Engineer: The target is mitochondrial inner membrane protease subunit 2 from Mucoromycota, possibly a single domain of it: MSVRYLEKFLTIEDKTLQPTLNPDDNKLKRDVVLLNRLAALRHRYQRGDVVTLWSPTDPSKTIIKRIVAVEGDYVYPLKPHPKEIVRIPKGHCWIEGDENFHSKDSNIYGPVPLGLITAKVTHIVWPLSRLGRVPYRGRPERVLYGAGPSDEEEDDTYKPNYA

The starting design is an 89-residue minibinder: SLIQQWLLKVAGESNATIDRVIAIIAQAFKKDTRYYLARFREKLMQMKPYKKILDENPNNKEKYAEALREVERIADQAADIIIEMIRSQ

In silico complex, binder last:
């Protein structure tokens, strides 16, 4: 039997996804969640998905973040990001913690390659009080959805990226 | 393991609560899961008496160690059933 096919229920200690996951500051009451690793293998992600991924800045860590935007979208980043607007390149997404403060996310390191994603977090299976699908959380005021390959929206809203 | 700890917590709950957890797991899959989740439920039922022994005998090293070995064995079997279910999708 291959250990690689063992679905692991992830206990989440990363408070940067509060209040959605691990809302209590008690390490003994960590959430247990279901992971869908097939979605990671197929790169099938949507805005609002909660995902596990290898940290872009620390290759020894996995982290849990929410996909806020996908390729072709535009994002107005939070400070301290240097750019006013970012277009998400092909094969990338924009990830954020659900609690804006204390999150090391795309507002610091920019869009991330989809290849870093290891699983989609779909359901909470512990504690019983939050049993069910992971709640959706969007960023409607900060994300302009990509309109498709030939749409005119980019001309009016695009701003150049500056390093 | 975190899976073993979670299974033990679930096995300590009422049958109605166990069935609620199983129903949420079933929602995560597109194809019929009833065959696998019935077998998974059976493993949780098999675990219950050993959970009770662990809870009632924290200081009896022999009873605790024996019950823990059985919990570990049953948890591995429950995990194997879930792996089979995932592969069937």
């Amino acid at each position: 039997m291959s250990v690689r096919y063992l679905e692991k229920f992830l206990t989440i200690e990363d408070k940067t996804l509060q209040p959605t996951l691990n809302p209590d500051d008690n390490k003994l009451k960590r959430d247990v969640v279901l992971l869908n690793r097939l979605a990671a293998l197929r790169h099938r992600y949507q805005r609002g998905d909660v995902v596990t991924l290898w940290s872009p800045t620390d290759p020894s860590k996995t982290i849990i973040k929410r996909i806020v935007a996908v390729e072709g979208d535009y994002v107005y980043p939070l400070k301290p990001h240097p750019k006013e607007i970012v277009r998400i390149p092909k094969g990338h997404c924009w990830i954020e913690g659900d609690e804006n403060f204390h999150s090391k996310d795309s507002n610091i390191y920019g869009p991330v390659p989809l290849g870093l994603i290891t699983a989609k977090v779909t359901h909470i299976v512990w504690p019983l009080s939050r049993l069910g699908r992971v709640p959706y959380r969007g960023r409607p005021e900060r994300v302009l959805y990509g309109a498709g390959p030939s749409d005119e929206e980019e001309d009016d809203t695009y701003k150049p990226n500056y390093a | 393991s975190l899976i073993q700890q979670w299974l033990l917590k679930v096995a300590g709950e009422s049958n109605a609560t166990i069935d609620r957890v199983i129903a949420i797991i079933a929602q995560a899959f597109k194809k019929d899961t009833r065959y696998y989740l019935a077998r998974f439920r059976e493993k949780l039922m098999q675990m219950k008496p050993y959970k009770k022994i662990l809870d009632e005998n924290p200081n009896n090293k022999e009873k605790y160690a024996e019950a823990l070995r059985e919990v570990e064995r049953i948890a591995d079997q429950a995990a194997d059933i879930i792996i089979e279910m995932i592969r069937s999708q």

How does it sit on the target?

Analyst: The structures are computed, so every effect on binding is a prediction, not a measurement. On binder helix 1, W6, K9 and V10 gather around target W126, with W6 also reaching target V32 and V125. Binder loop residue E13 touches target W126 and L128. Along helix 2, T17 meets target L128, R20 meets target L131, and I24 covers target H123, L131 and G132. On helix 4, I83 and I86 rest against target Y5 and E7, respectively.

Engineer: What does I86->E do, given that contact with target E7?

Analyst: It is predicted to strengthen binding and becomes the baseline, the design on which further variants are built and judged. E86 only grazes target Y5 and F9, and binder E13 loses contact with target W126. These contacts don't explain the gain.

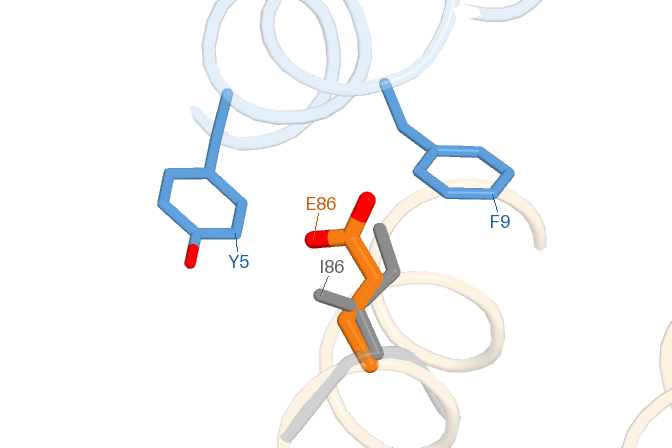
Binder I86->E beside target Y5 and F9, with the old side chain gray, the new one orange and target residues blue. Only one of the repeated predictions is pictured each time, with dashes for its possible hydrogen bonds; some don't hold up in repeat predictions, and the text doesn't count them.

Engineer: And A28->Q? That helix 2 alanine lightly touches target L34 and H123.

Analyst: This is expected to be a far weaker binder, so A28 stays. The variant has no reliable placement on the target. Glutamine may be too long for a spot where the helix approaches the target's strands.

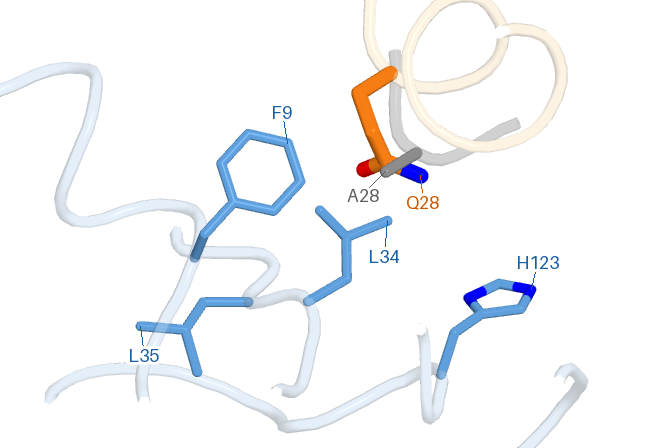
Binder A28->Q with target F9, L34, L35 and H123.

Engineer: What about V21->G/E86->F? V21 on helix 2 leans on target L131, while E86 skims target Y5 and F9.

Analyst: The pair is predicted to destabilize the complex severely and is dropped. No convincing binding mode remains. Glycine removes a nonpolar contact and tends to loosen helices, but its effect can't be separated from the phenylalanine's.

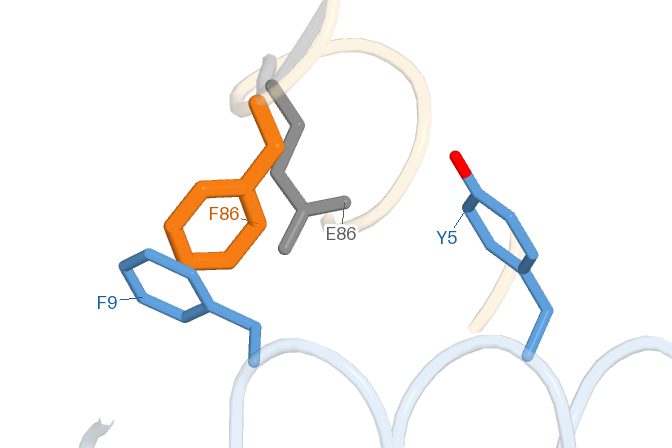
Binder E86->F near target Y5 and F9.

Engineer: Take A28->G/A75->S. A28 brushes target L34 and H123, and A75 on helix 4 has no consistent target contact.

Analyst: Binding is predicted to weaken greatly, so both alanines remain. The binder's position becomes uncertain. With glutamine also faring badly, position 28 may need a small side chain that supports the helix, though S75 could share the blame here.

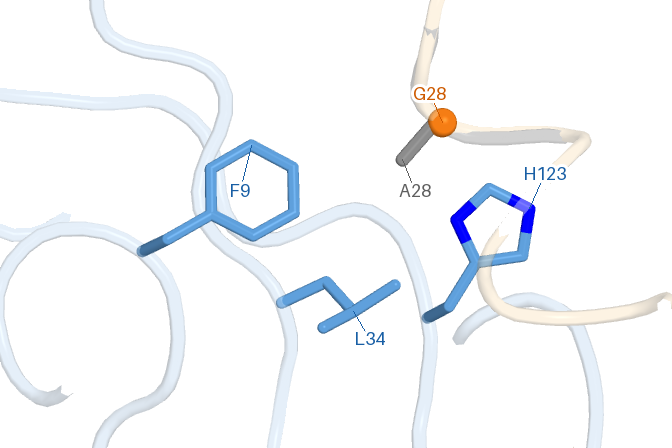
Binder A28->G with target F9, L34 and H123.

Engineer: How does V10->A/Q27->L fare? V10 lies against target W126, and Q27 on helix 2 hydrogen-bonds to target H123.

Analyst: It is predicted to be very damaging, and the baseline stands. No dependable arrangement emerges. Alanine offers the tryptophan less surface and leucine's side chain cannot hydrogen-bond, so either mutation could be responsible.

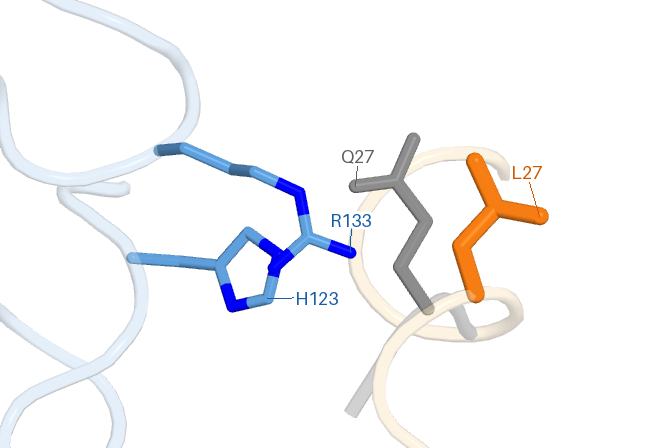
Binder Q27->L beside target H123 and R133.

Engineer: And K9->Y/D80->H? K9 contacts target W126, while D80 on helix 4 just reaches target S2.

Analyst: A much weaker binder is expected, and neither mutation is kept. Where it would sit is unclear. A rigid ring may be unable to lie along the tryptophan as flexible lysine can, but H80 clouds that reading.

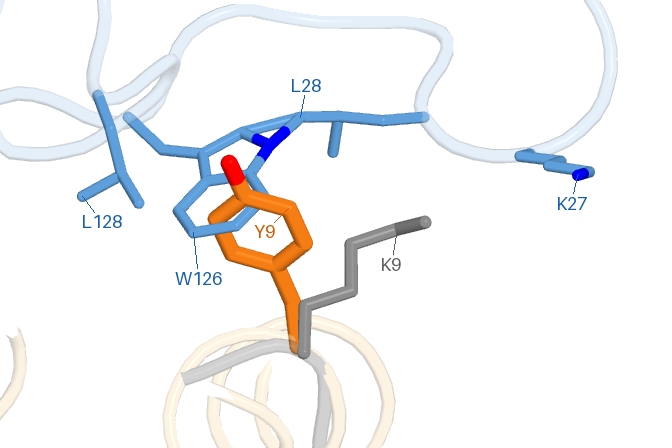
Binder K9->Y among target K27, L28, W126 and L128.

Engineer: What happens with D76->V, at a helix 4 position with no regular target partner?

Analyst: It is predicted to be tolerated, without a gain, so D76 stays. Valine finds no lasting contact either, which suggests that this side chain contributes little to the interface.

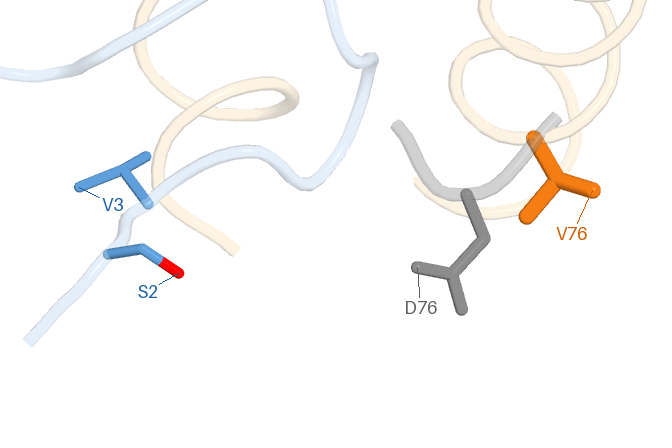
Binder D76->V with target S2 and V3.

Engineer: What about I83->F, where the isoleucine rests on target Y5?

Analyst: Predicted binding is about the same, and the baseline keeps I83. Phenylalanine holds no persistent contact with the target, so the packing against target Y5 seems dispensable.

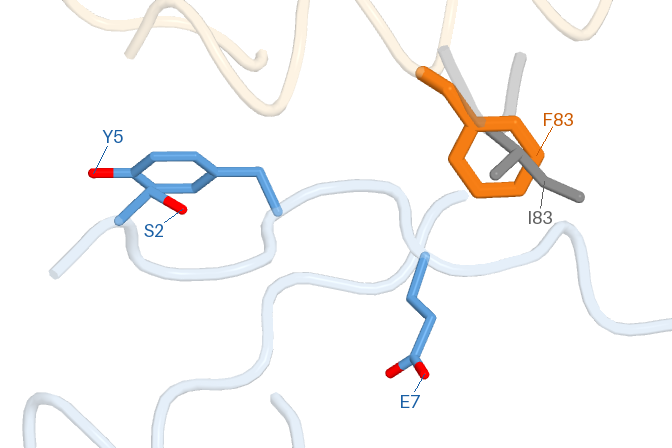
Binder I83->F with target S2, Y5 and E7.

Engineer: How about D76->A, again replacing the aspartate that lacks a steady contact?

Analyst: The variant is expected to bind about as well as the baseline and is not adopted. Alanine also stays unengaged. Two substitutions now remove this charge with little effect, so it probably matters little.

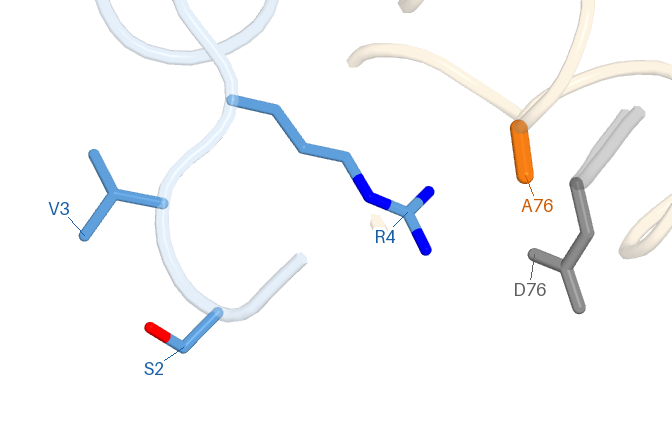
Binder D76->A with target S2, V3 and R4.

Engineer: What does K9->G do? It removes a side chain lying against target W126.

Analyst: It is predicted to weaken binding sharply, so K9 is retained. No trustworthy pose results. This single mutation shows that the position matters by itself, perhaps because lysine's carbon chain covers the tryptophan, perhaps also because lysine supports helix 1 better than glycine does.

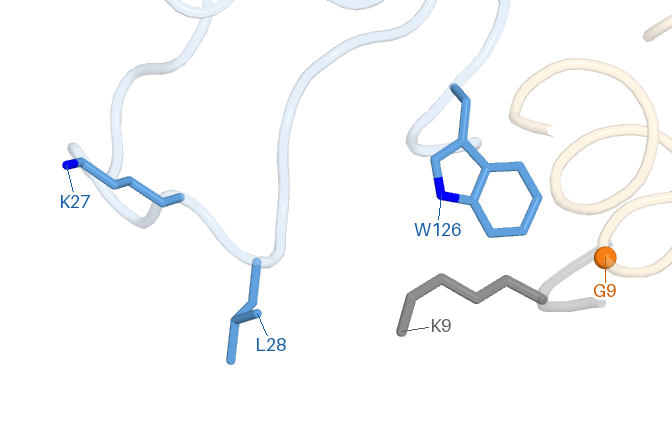
Binder K9->G near target K27, L28 and W126.

Engineer: Consider V21->A/D80->G. The valine meets target L131, and the aspartate has a faint contact with target S2.

Analyst: Together they are predicted to destabilize the complex greatly and are set aside. The binding geometry is unresolved. Both variants that shrink V21 fare badly, consistent with a need for bulk against target L131, but each carries another mutation, here a glycine within helix 4.

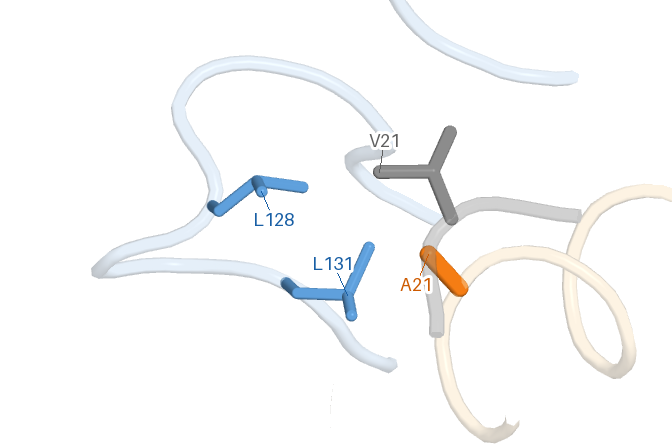
Binder V21->A beside target L128 and L131.

Engineer: And K9->W/D80->N, changing the residues at target W126 and, marginally, target S2?

Analyst: That is predicted to be highly damaging, leaving the baseline unchanged. The binder can't be placed with confidence. Neither aromatic replacement of K9 looks promising, perhaps for reasons of shape, although both come with a change at D80.

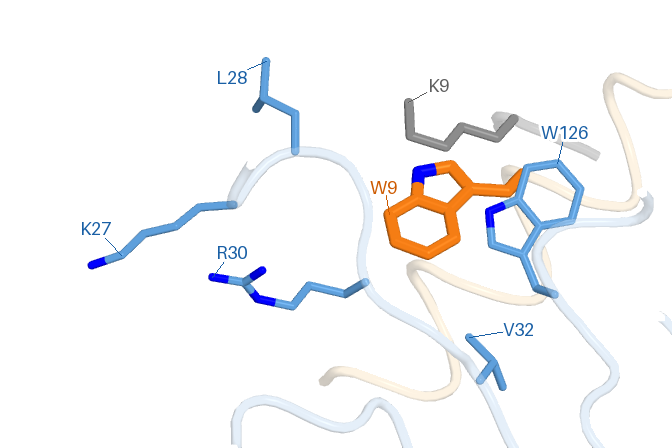
Binder K9->W among target K27, L28, R30, V32 and W126.

Engineer: What about I3->F? That helix 1 isoleucine sits against target L6.

Analyst: It is predicted to stabilize the complex and joins E86 in the baseline. F3 keeps target L6 and adds target F9, so the larger ring probably covers this nonpolar patch more fully. Helix 4 contacts change too: binder D80 forms a salt bridge with target R4, and binder I83 meets target L6. Binder E86 comes near target E7, a potentially unfavorable pairing of like charges.

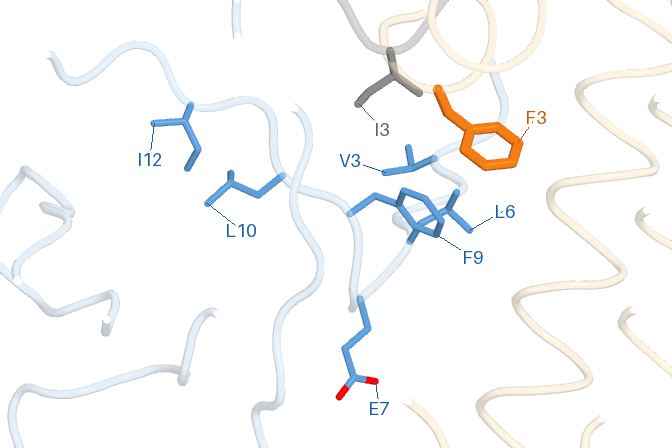
Binder I3->F with target V3, L6, E7, F9, L10 and I12.

Engineer: How does Q27->L do alone? The glutamine both presses against target H123 and hydrogen-bonds to it.

Analyst: The result is expected to be a far weaker binder, so leucine is rejected. There is no credible docked structure. Loss of the hydrogen bond is a likely cause, and this mutation could account for the earlier V10->A/Q27->L result, leaving V10's importance unsettled.

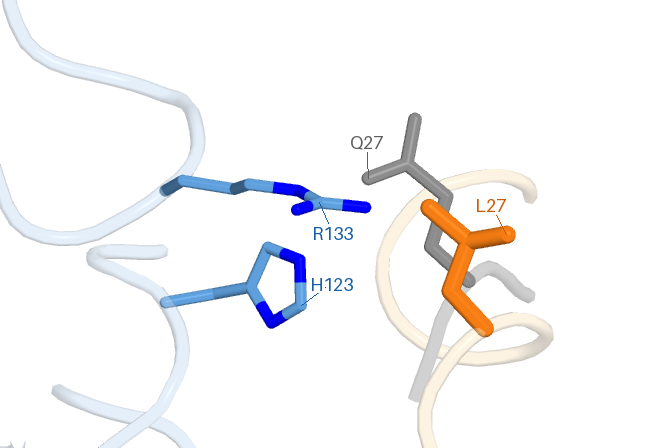
Binder Q27->L with target H123 and R133.

Engineer: And I24->V/Q27->D? I24 covers target H123, L131 and G132, and Q27 has that hydrogen bond to target H123.

Analyst: The combination is predicted to be advantageous, and both mutations enter the baseline. V24 touches the same residues as isoleucine. D27 preserves the hydrogen bond, as leucine could not, and adds a salt bridge to target R133. That charge pairing is a plausible source of the gain, but neither mutation appears alone, so the credit can't be assigned.

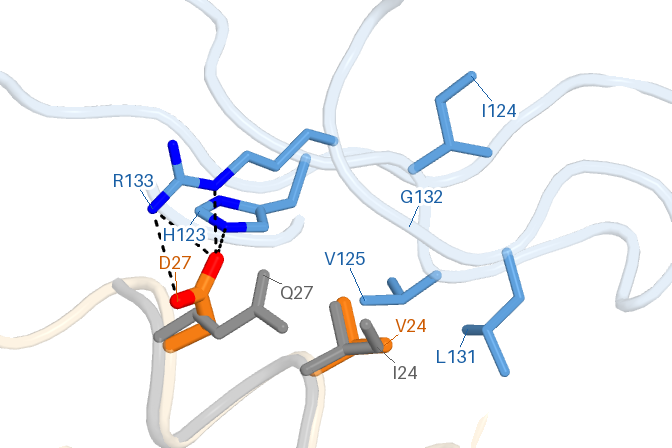
Binder I24->V/Q27->D with target H123, I124, V125, L131, G132 and R133.

Engineer: What does I83->F do on this baseline, where the isoleucine contacts target L6?

Analyst: It is predicted to leave binding essentially unchanged, and I83 stays. Phenylalanine settles on target Y5 instead. Given similar outcomes in two backgrounds, the position appears to accept either large nonpolar residue.

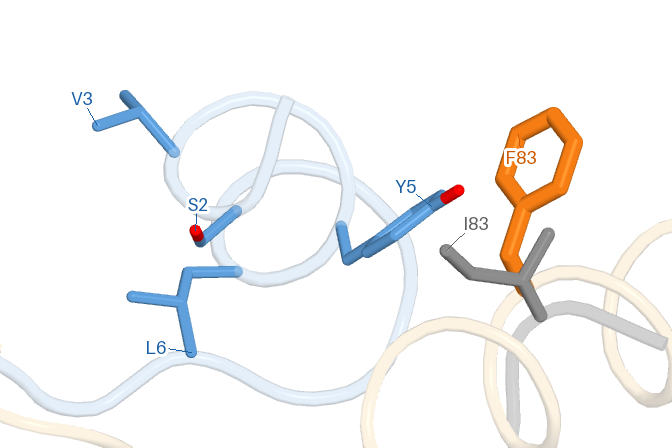
Binder I83->F with target S2, V3, Y5 and L6.

Engineer: And T17->M, where the helix 2 threonine meets target L128?

Analyst: Methionine is predicted to be tolerated but no better, so it isn't carried forward. It still touches target L128, which binder V21 now reaches too. Extra packing on this loop residue apparently adds little.

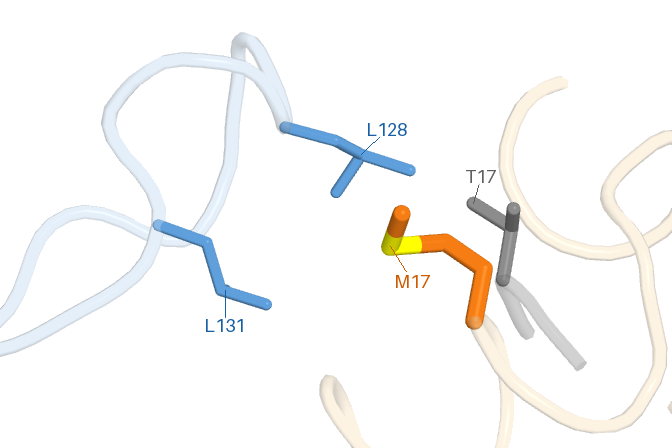
Binder T17->M beside target L128 and L131.

Engineer: Which design comes out best overall?

Analyst: The one carrying I3->F/I24->V/Q27->D/I86->E. It is expected to be a far stronger binder than the starting design, and its interface is predicted with confidence.

Its sequence is: SLFQQWLLKVAGESNATIDRVIAVIADAFKKDTRYYLARFREKLMQMKPYKKILDENPNNKEKYAEALREVERIADQAADIIIEMERSQ

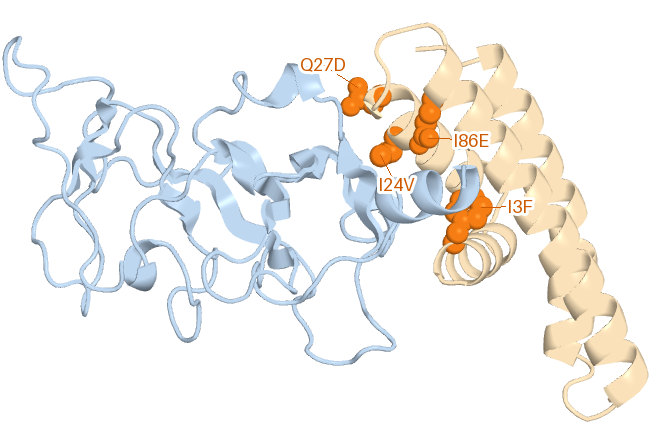
The whole final complex, with the target pale blue, the binder pale orange and side chains that differ from the start as orange spheres.

Engineer: So what does this target want from a binder?

Analyst: The predictions favor nonpolar coverage of the target's strand and loop surface, with a polar anchor beside it. On helix 1, W6, K9 and V10 surround target W126, and W6 hydrogen-bonds to the backbone of target V125, though no variant probes W6. On helix 2, the favored pattern has valines at 21 and 24 against target L131, a small alanine at 28 against target H123, and a hydrogen-bonding residue at 27, where aspartate also pairs with target R133.

They also favor an aromatic residue at binder position 3, which joins binder A79, I82 and I83 around target L6, and glutamate over isoleucine at 86, for unclear reasons. Binder positions 17, 76 and 83 accept the replacements tried. The clearest things to avoid for predicted binding are glycine at 9, leucine at 27 and glutamine at 28. Aromatics at 9, smaller residues at 21, glycine at 28 and replacements for D80 are suspect too, but that evidence comes only from paired mutations.